# Nanobody substitutions against a DUF5615 domain-containing protein

The target is a bacterial DUF5615 domain-containing protein.

Target sequence: MTIKFQADNDLNQIIISAVKRRDAAMDFQTAYASGLHGLSDPEVLAIAARDGCILVTHDLKTMPVHFARFLAEQTSSGVILVPQRLSIGEIVDGLSLIWRASSAEKWQNRIAPLPL

Starting nanobody binder, numbered sequentially along the chain: QVQLVESGGGLVQAGDSLRLSCAASGRNTILLIMAWFRQAPGKEREFVAAIAIFIDRTYYADSVRGRFTISKDNAKNTVNLRMNSLKSEDTAIYYCAASRSFTANIRTWLSNVDYWGQGTQVTVSS

Predicted complex (target, then binder):
């Protein structure tokens, strides 16, 4: 299965644009297009899971807890944690590598931080 | 790089208690699971206990359940293994292990350890 990404509300839209410039085939949904504004972390996880997307988020503090709780009852397509300190280039390199070098199955029910 | 440093090993008598500690340090130290493995002479390394650090969920091998307790110390970025009612078969080198990723299936995680410590010897005499 081809990897799809879902941007959380706080992810800089420049990252999405840069990823798509690197490879136009990369499917990366914006938070706006997916209707995520105002939603809680559990609701965001549910939408990403419904759409078969790896959720990409800056929420290193609370998302891991919500993810663990979500997995008690539901399946996730995965979560990538992005530390705020990373440059846009580092983030784009990491996401591009995940897309090229891994599979959607590898990320099922998995949460991990960048950089790889 | 992440460094894991074990401490607290030693020689004890059967029935005694011992506490091992593992300190994690290094650049990019986002660790989601920490664990203890052990290896007795002539045997393969085996799982002992693990903790999903962010939720305090613990996991134990059947051979140590009820005798060993894994816990974390948030103030010191350490994970501890309290070993009670020690038996001669607990004699082994104990290794700290850690992963930067988490999955709900602990068996899947146990095959994907990212970092290992150097080990600390625990010897339990009769």
């Amino acid at each position: 299965m081809t990897i799809k990404f879902q941007a959380d509300n706080d992810l800089n839209q420049i990252i999405i644009s840069a990823v798509k410039r690197r490879d136009a085939a990369m499917d990366f949904q914006t938070a706006y297009a997916s209707g995520l504004h105002g939603l809680s972390d559990p609701e965001v996880l549910a939408i990403a899971a419904r759409d078969g997307c790896i959720l990409v988020t800056h929420d290193l503090k609370t998302m891991p807890v919500h993810f663990a709780r979500f997995l008690a009852e539901q399946t996730s397509s995965g979560v990538i944690l992005v530390p705020q300190r990373l440059s846009i280039g580092e983030i784009v390199d990491g996401l591009s590598l995940i897309w090229r070098a891994s599979s959607a199955e590898k990320w099922q029910n998995r949460i991990a931080p960048l950089p790889l | 790089q992440v460094q894991l440093v074990e401490s607290g090993g030693g020689l004890v008598q059967a029935g005694d208690s011992l506490r091992l500690s593992c300190a994690a340090s290094g650049r990019n130290t986002i660790l989601l699971i920490m664990a203890w493995f052990r290896q007795a002479p002539g045997k393969e390394r085996e799982f002992v206990a693990a903790i999903a650090i962010f939720i305090d969920r613990t996991y134990y091998a059947d051979s140590v359940r009820g005798r060993f307790t894994i816990s974390k110390d948030n103030a010191k970025n350490t994970v501890n293994l309290r070993m009670n009612s020690l038996k001669s078969e607990d004699t082994a080198i104990y290794y700290c292990a850690a992963s930067r990723s988490f999955t709900a299936n602990i068996r899947t995680w146990l095959s994907n350890v990212d970092y290992w410590g150097q080990g600390t010897q625990v010897t339990v005499s009769s």

All target–binder structures here are computed models, and every binding outcome is a prediction drawn from them, not a measurement.

## CDR1 and CDR3 around the target's Ile111

Q: How does changing the binder's leucine 32 to valine compare with the starting design in affinity?

A: It is predicted to fall far short. Leu32 in CDR1 rests against the target's Ile111, and the shorter valine may not reach it. The variant cannot be placed reliably on the target, so that explanation is tentative. Leucine stays.

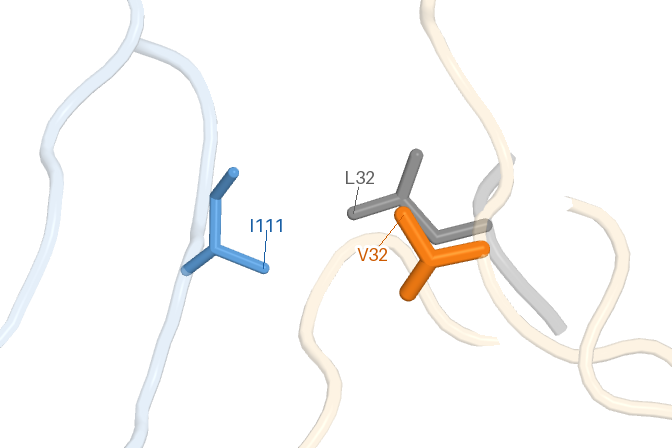
Leucine 32 to valine beside the target's Ile111, with the old side chain gray, the new one orange and target residues blue. In every panel, a dashed line is a polar contact in that particular model; only those that persist from model to model count as bonds in the text.

Q: Could serine 101 to leucine boost binding?

A: No, predicted binding stays level. Ser101 in CDR3 hydrogen-bonds to the target's Arg110 and touches Ala112. Leucine trades these for packing against Arg110, while the binder's Phe102 picks up the target's Ala68. The gains and losses seem to cancel, and serine is kept.

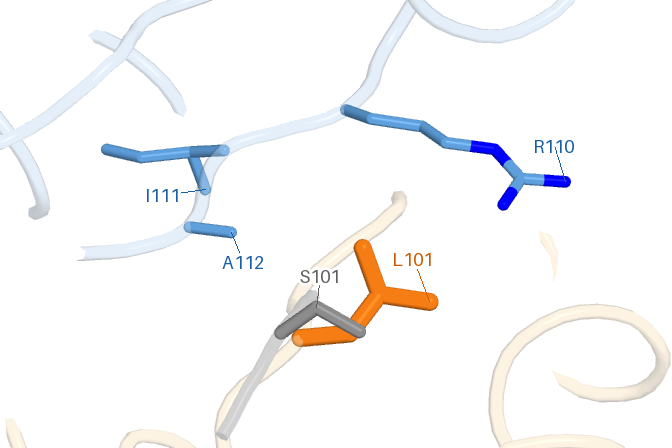
Serine 101 to leucine, with the target's Arg110, Ile111 and Ala112.

Q: Should phenylalanine 102 to tryptophan be considered a downgrade?

A: No, it is a predicted upgrade and becomes the current lead. Phe102 lies against the target's Phe67 and Ile111, and forms a backbone hydrogen bond with Ile111. Tryptophan keeps all this and extends to Ala68 and Leu71 on the target's helix, probably covering more nonpolar surface with its larger ring. Nearby, the binder's Ser101 gains packing on the target's Arg110, and the binder's Arg100 loses it on Pro113.

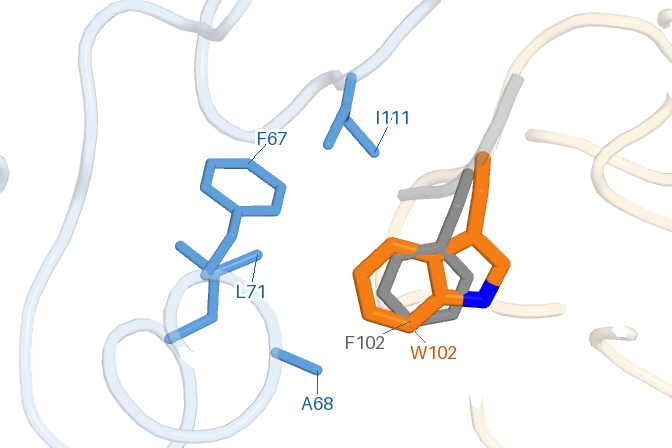
Phenylalanine 102 to tryptophan, with the target's Phe67, Ala68, Leu71 and Ile111.

## The target's Arg85, Leu71 and C-terminal end

Q: Does asparagine 28 to glycine strengthen binding?

A: No, modelled binding stays about the same. Asn28 in CDR1 packs against the target's Arg85 and hydrogen-bonds to it through both side chain and backbone. Glycine keeps only the backbone bond, suggesting that the side chain adds little. Asparagine remains.

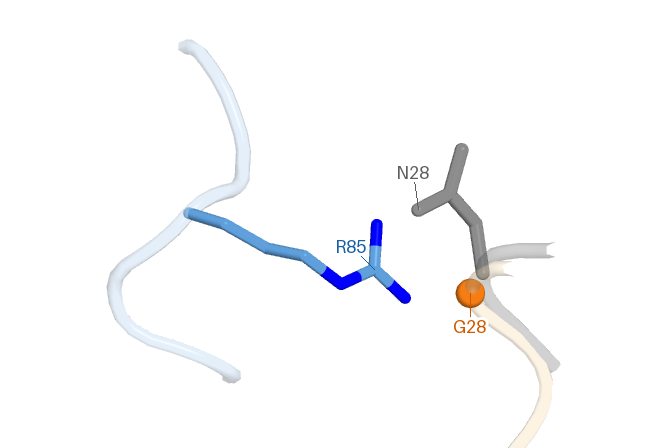
Asparagine 28 to glycine, beside the target's Arg85.

Q: What is the verdict on alanine 104 to lysine: tighter, looser or the same?

A: The same, by prediction. Ala104 in CDR3 only grazes the target's Leu71 and Asn109. Lysine lies against Leu71 and hydrogen-bonds to its backbone, but the cost of restraining a flexible, charged side chain may offset the gain. It is not adopted.

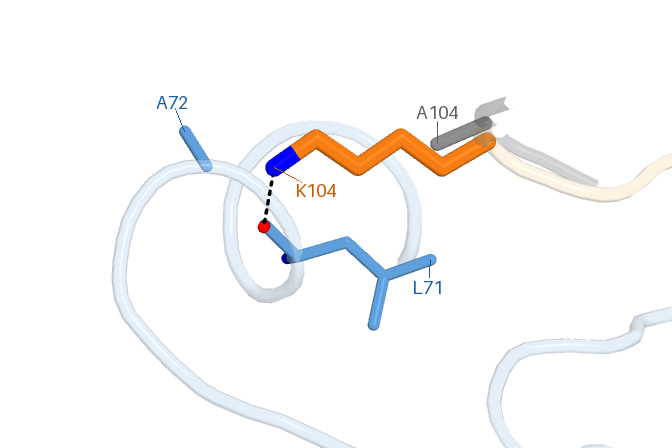
Alanine 104 to lysine, with the target's Leu71 and Ala72.

Q: Would you expect asparagine 28 to tryptophan to destabilise the complex?

A: No, computed stability hardly changes. Tryptophan gives up the hydrogen bonds to the target's Arg85 and merely brushes it. Elsewhere, the binder's Arg100 regains packing on the target's Pro113, and the binder's Ser101 loses it on Arg110. Even the backbone bond at position 28 appears dispensable. The current lead stands.

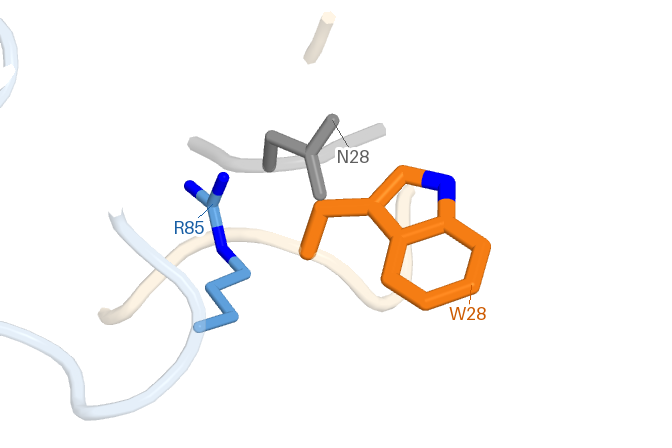
Asparagine 28 to tryptophan, beside the target's Arg85.

Q: How does arginine 100 to tryptophan compare with the current lead?

A: Its predicted affinity is far lower. Arg100 in CDR3 hydrogen-bonds to the backbone of the target's Pro113 and Pro115 and leans on Leu116. A rigid indole is unlikely to reproduce the reach and multiple hydrogen-bond donors of arginine, though the variant yields no dependable pose in which to check this. Arginine stays.

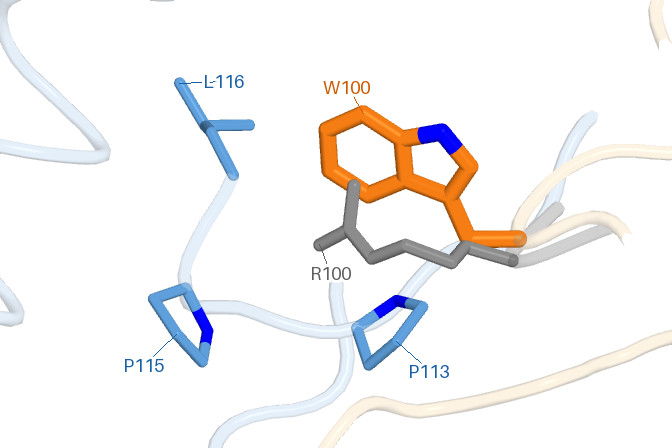
Arginine 100 to tryptophan, laid onto the earlier design's pose, with the target's Pro113, Pro115 and Leu116.

## CDR3 along the helix, and the CDR1 edge

Q: Could alanine 104 to proline boost binding?

A: Yes, a boost is predicted, and this variant becomes the current lead. Where alanine skims the target's Leu71 and Asn109, proline packs against both. Its compact ring seems to fill the space, and by restricting the backbone it may also hold CDR3 in a suitable shape.

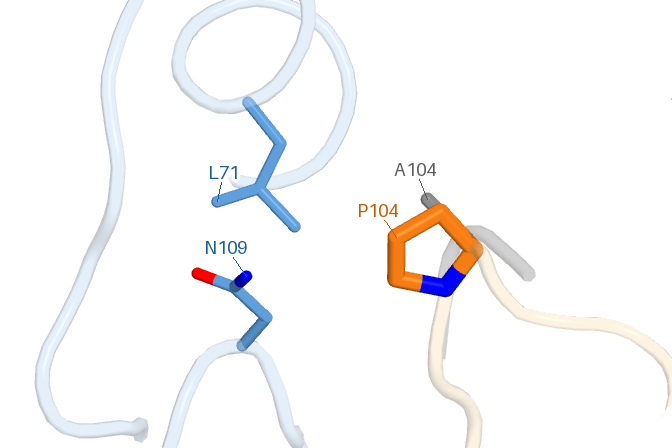
Alanine 104 to proline, with the target's Leu71 and Asn109.

Q: With Pro104 in the binder, is asparagine 28 to glycine a downgrade?

A: No, the prediction is essentially a lateral move. Asn28 now makes only glancing contact with the target's Arg85. Glycine restores a backbone hydrogen bond to it without evident benefit, so asparagine is retained.

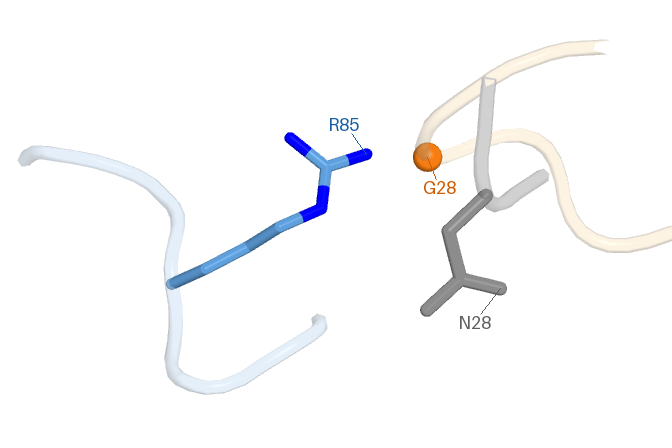
Asparagine 28 to glycine, shown with the target's Arg85.

Q: Does isoleucine 30 to arginine strengthen binding?

A: No, binding is predicted to weaken. Ile30 in CDR1 packs against the target's Leu60 and Pro113. Arginine keeps the Pro113 contact but replaces the packing on Leu60 with a hydrogen bond to its backbone. A charged group is probably a poor exchange on this nonpolar patch, and isoleucine stays.

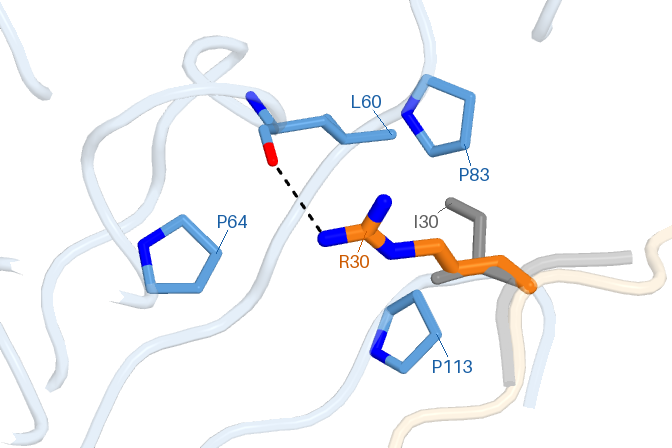
Isoleucine 30 to arginine, with the target's Leu60, Pro64, Pro83 and Pro113.

Q: Is binding tighter, looser or the same after changing proline 104 to isoleucine?

A: Looser, according to the prediction. Isoleucine still meets the target's Leu71 but loses Asn109, and it lacks proline's backbone constraint. Nonpolar character alone seems insufficient here, so proline is kept.

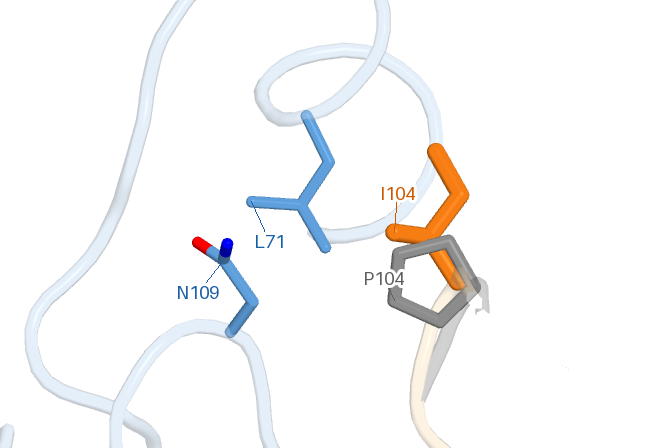
Proline 104 to isoleucine, with the target's Leu71 and Asn109.

Q: Would you expect tryptophan 102 to phenylalanine to destabilise the complex?

A: Yes, the modelled complex is less stable. Phenylalanine keeps the packing on the target's Phe67 and Ile111 and the backbone bond to Ile111, but no longer reaches Ala68 or Leu71. This reversal supports the idea that tryptophan's advantage lies in covering more of the helix. Tryptophan stays.

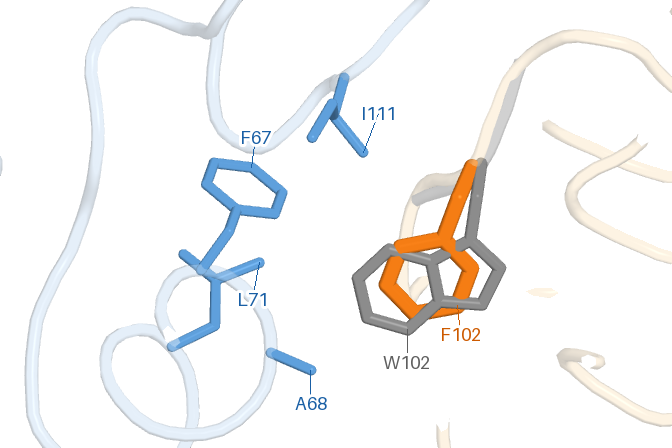
Tryptophan 102 to phenylalanine, with the target's Phe67, Ala68, Leu71 and Ile111.

Q: How does proline 104 to tyrosine compare with the current lead?

A: It falls far short in predicted affinity. Tyrosine packs on the target's Leu71 and Ala72 and loses Asn109. That exchange alone does not explain so large a drop, though a bulky ring replacing proline may disturb the loop's fit. Proline remains.

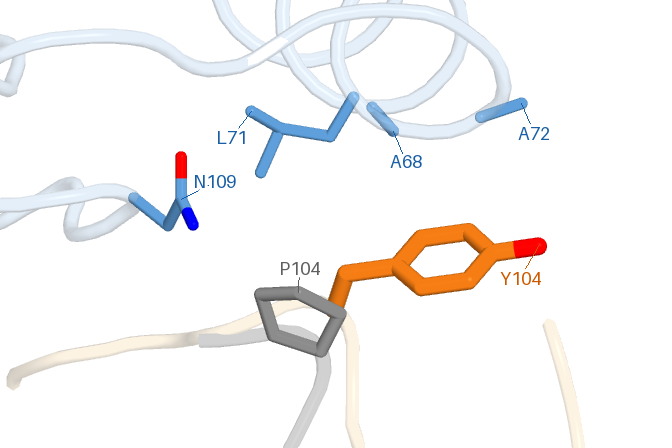
Proline 104 to tyrosine, with the target's Ala68, Leu71, Ala72 and Asn109.

## CDR2 at the helix, and CDR1 near the target's Arg85

Q: Could arginine 57 to leucine boost binding?

A: No, binding is expected to stay level. Neither residue at this CDR2 position keeps any lasting contact with the target, which probably explains why removing the charge matters so little. Arginine is left in place.

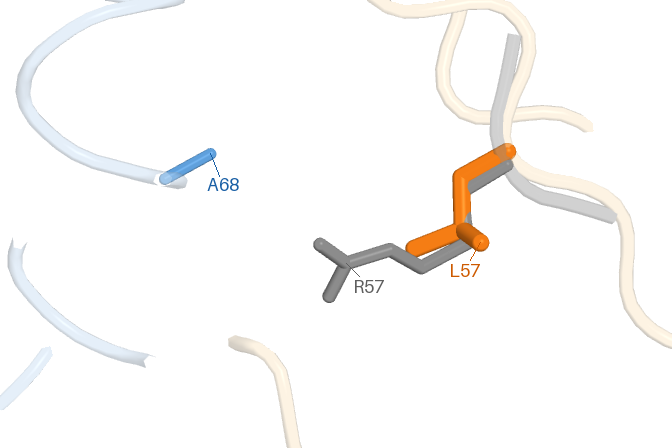
Arginine 57 to leucine, with the target's Ala68.

Q: Should isoleucine 55 to phenylalanine be considered a downgrade?

A: No, it is predicted to be a sideways step. Ile55 in CDR2 sits against the target's Val65 and Ala68, whereas phenylalanine meets Pro64 and Ile111. One set of nonpolar contacts replaces another, apparently of similar value, and isoleucine is kept.

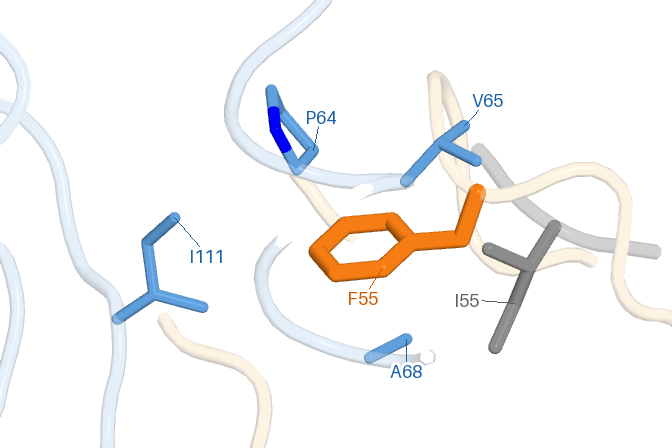
Isoleucine 55 to phenylalanine, with the target's Pro64, Val65, Ala68 and Ile111.

Q: Does asparagine 28 to serine strengthen binding?

A: No, predicted binding is about the same. Serine forms a backbone hydrogen bond to the target's Arg85, which asparagine only brushes. As with glycine, the bond brings no clear gain, and the current lead is unchanged.

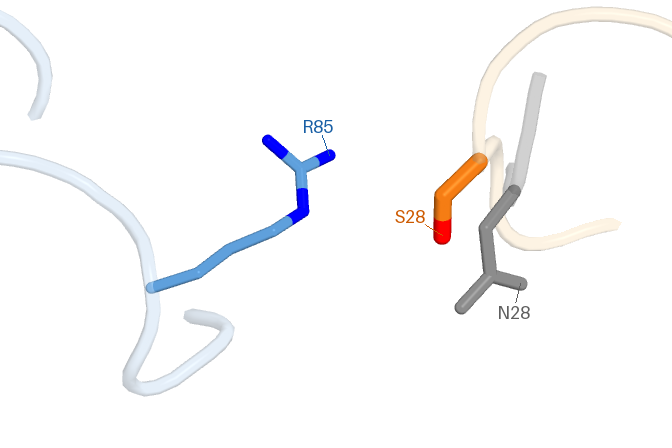
Asparagine 28 to serine, beside the target's Arg85.

Q: What is the verdict on phenylalanine 54 to leucine: tighter, looser or the same?

A: Much tighter, by prediction, and it becomes the current lead. By this stage, Phe54 in CDR2 packs only on the target's Pro64. Leucine reaches Pro64, Val65 and Ala68, and the binder shifts on the target.

The binder's Asn28 gains packing on the target's Pro113, as Leu32 does on Phe67. The binder's Ile55 exchanges Val65 for Arg69, while its Arg100 and Ser101 lose their hydrogen bonds to Pro115 and Arg110, respectively. The smaller, branched leucine may let the whole binder settle more closely, so the gain need not come from its own contacts alone.

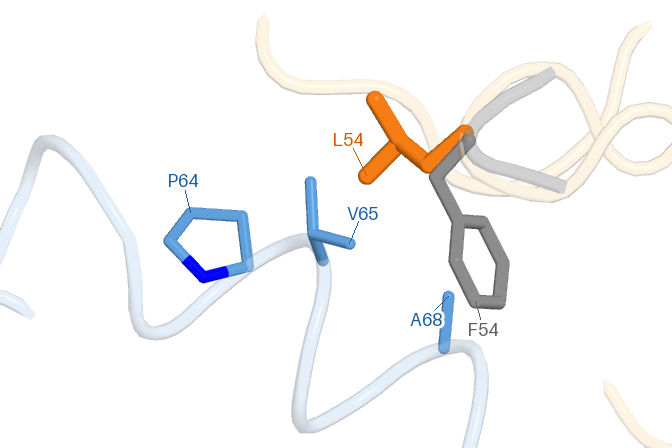
Phenylalanine 54 to leucine, with the old binder laid onto the new pose and the target's Pro64, Val65 and Ala68 drawn.

## The whole interface

The best design carries phenylalanine 54 to leucine, phenylalanine 102 to tryptophan and alanine 104 to proline. It is predicted to bind far better than the starting design, and its interface is modelled with confidence.

Final binder sequence: QVQLVESGGGLVQAGDSLRLSCAASGRNTILLIMAWFRQAPGKEREFVAAIAILIDRTYYADSVRGRFTISKDNAKNTVNLRMNSLKSEDTAIYYCAASRSWTPNIRTWLSNVDYWGQGTQVTVSS

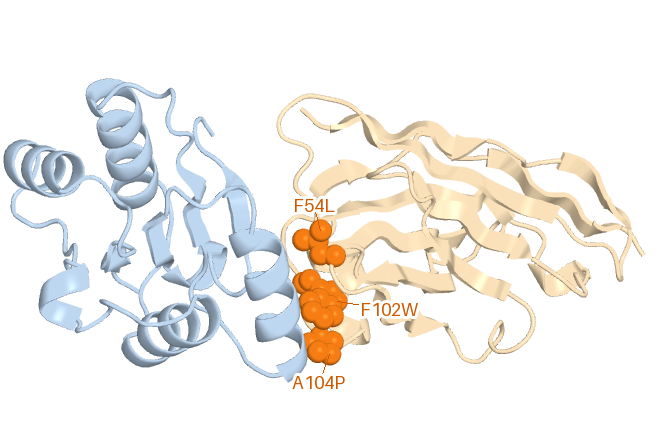
The final complex, with the target pale blue, the binder pale orange and side chains that differ from the start as orange spheres.

The predictions favor nonpolar side chains fitted to the target's helix from Pro64 to Ala72. In the final pose, the binder's Leu54 covers Pro64, Val65 and Ala68, and its Ile55 meets Ala68 and Arg69. The binder's Leu32 spans Phe67 and Ile111, while its Trp102 now rests on Leu71 and Ala72, and its Pro104 on Ala72. Size matters differently at each site: position 102 favors a large aromatic, 54 and 32 favor leucine, and 104 favors compact, rigid proline.

The target's stretch from Asn109 to Ile111 supplies the polar contacts. The binder's Arg100 and Trp102 pair backbone to backbone with Ile111 and Asn109, respectively. Its Ser101 hydrogen-bonds to the Asn109 backbone, its Thr103 packs on that residue, and its Asp114 forms a salt bridge with Arg110.

The substitutions tried at binder positions 28, 55, 57 and 101 make little predicted difference. The predictions, mostly made before the pose shifted, argue against shortening Leu32 to valine, replacing Ile30 with arginine or Arg100 with tryptophan, returning to phenylalanine at 54 or 102, and putting isoleucine or especially tyrosine at 104.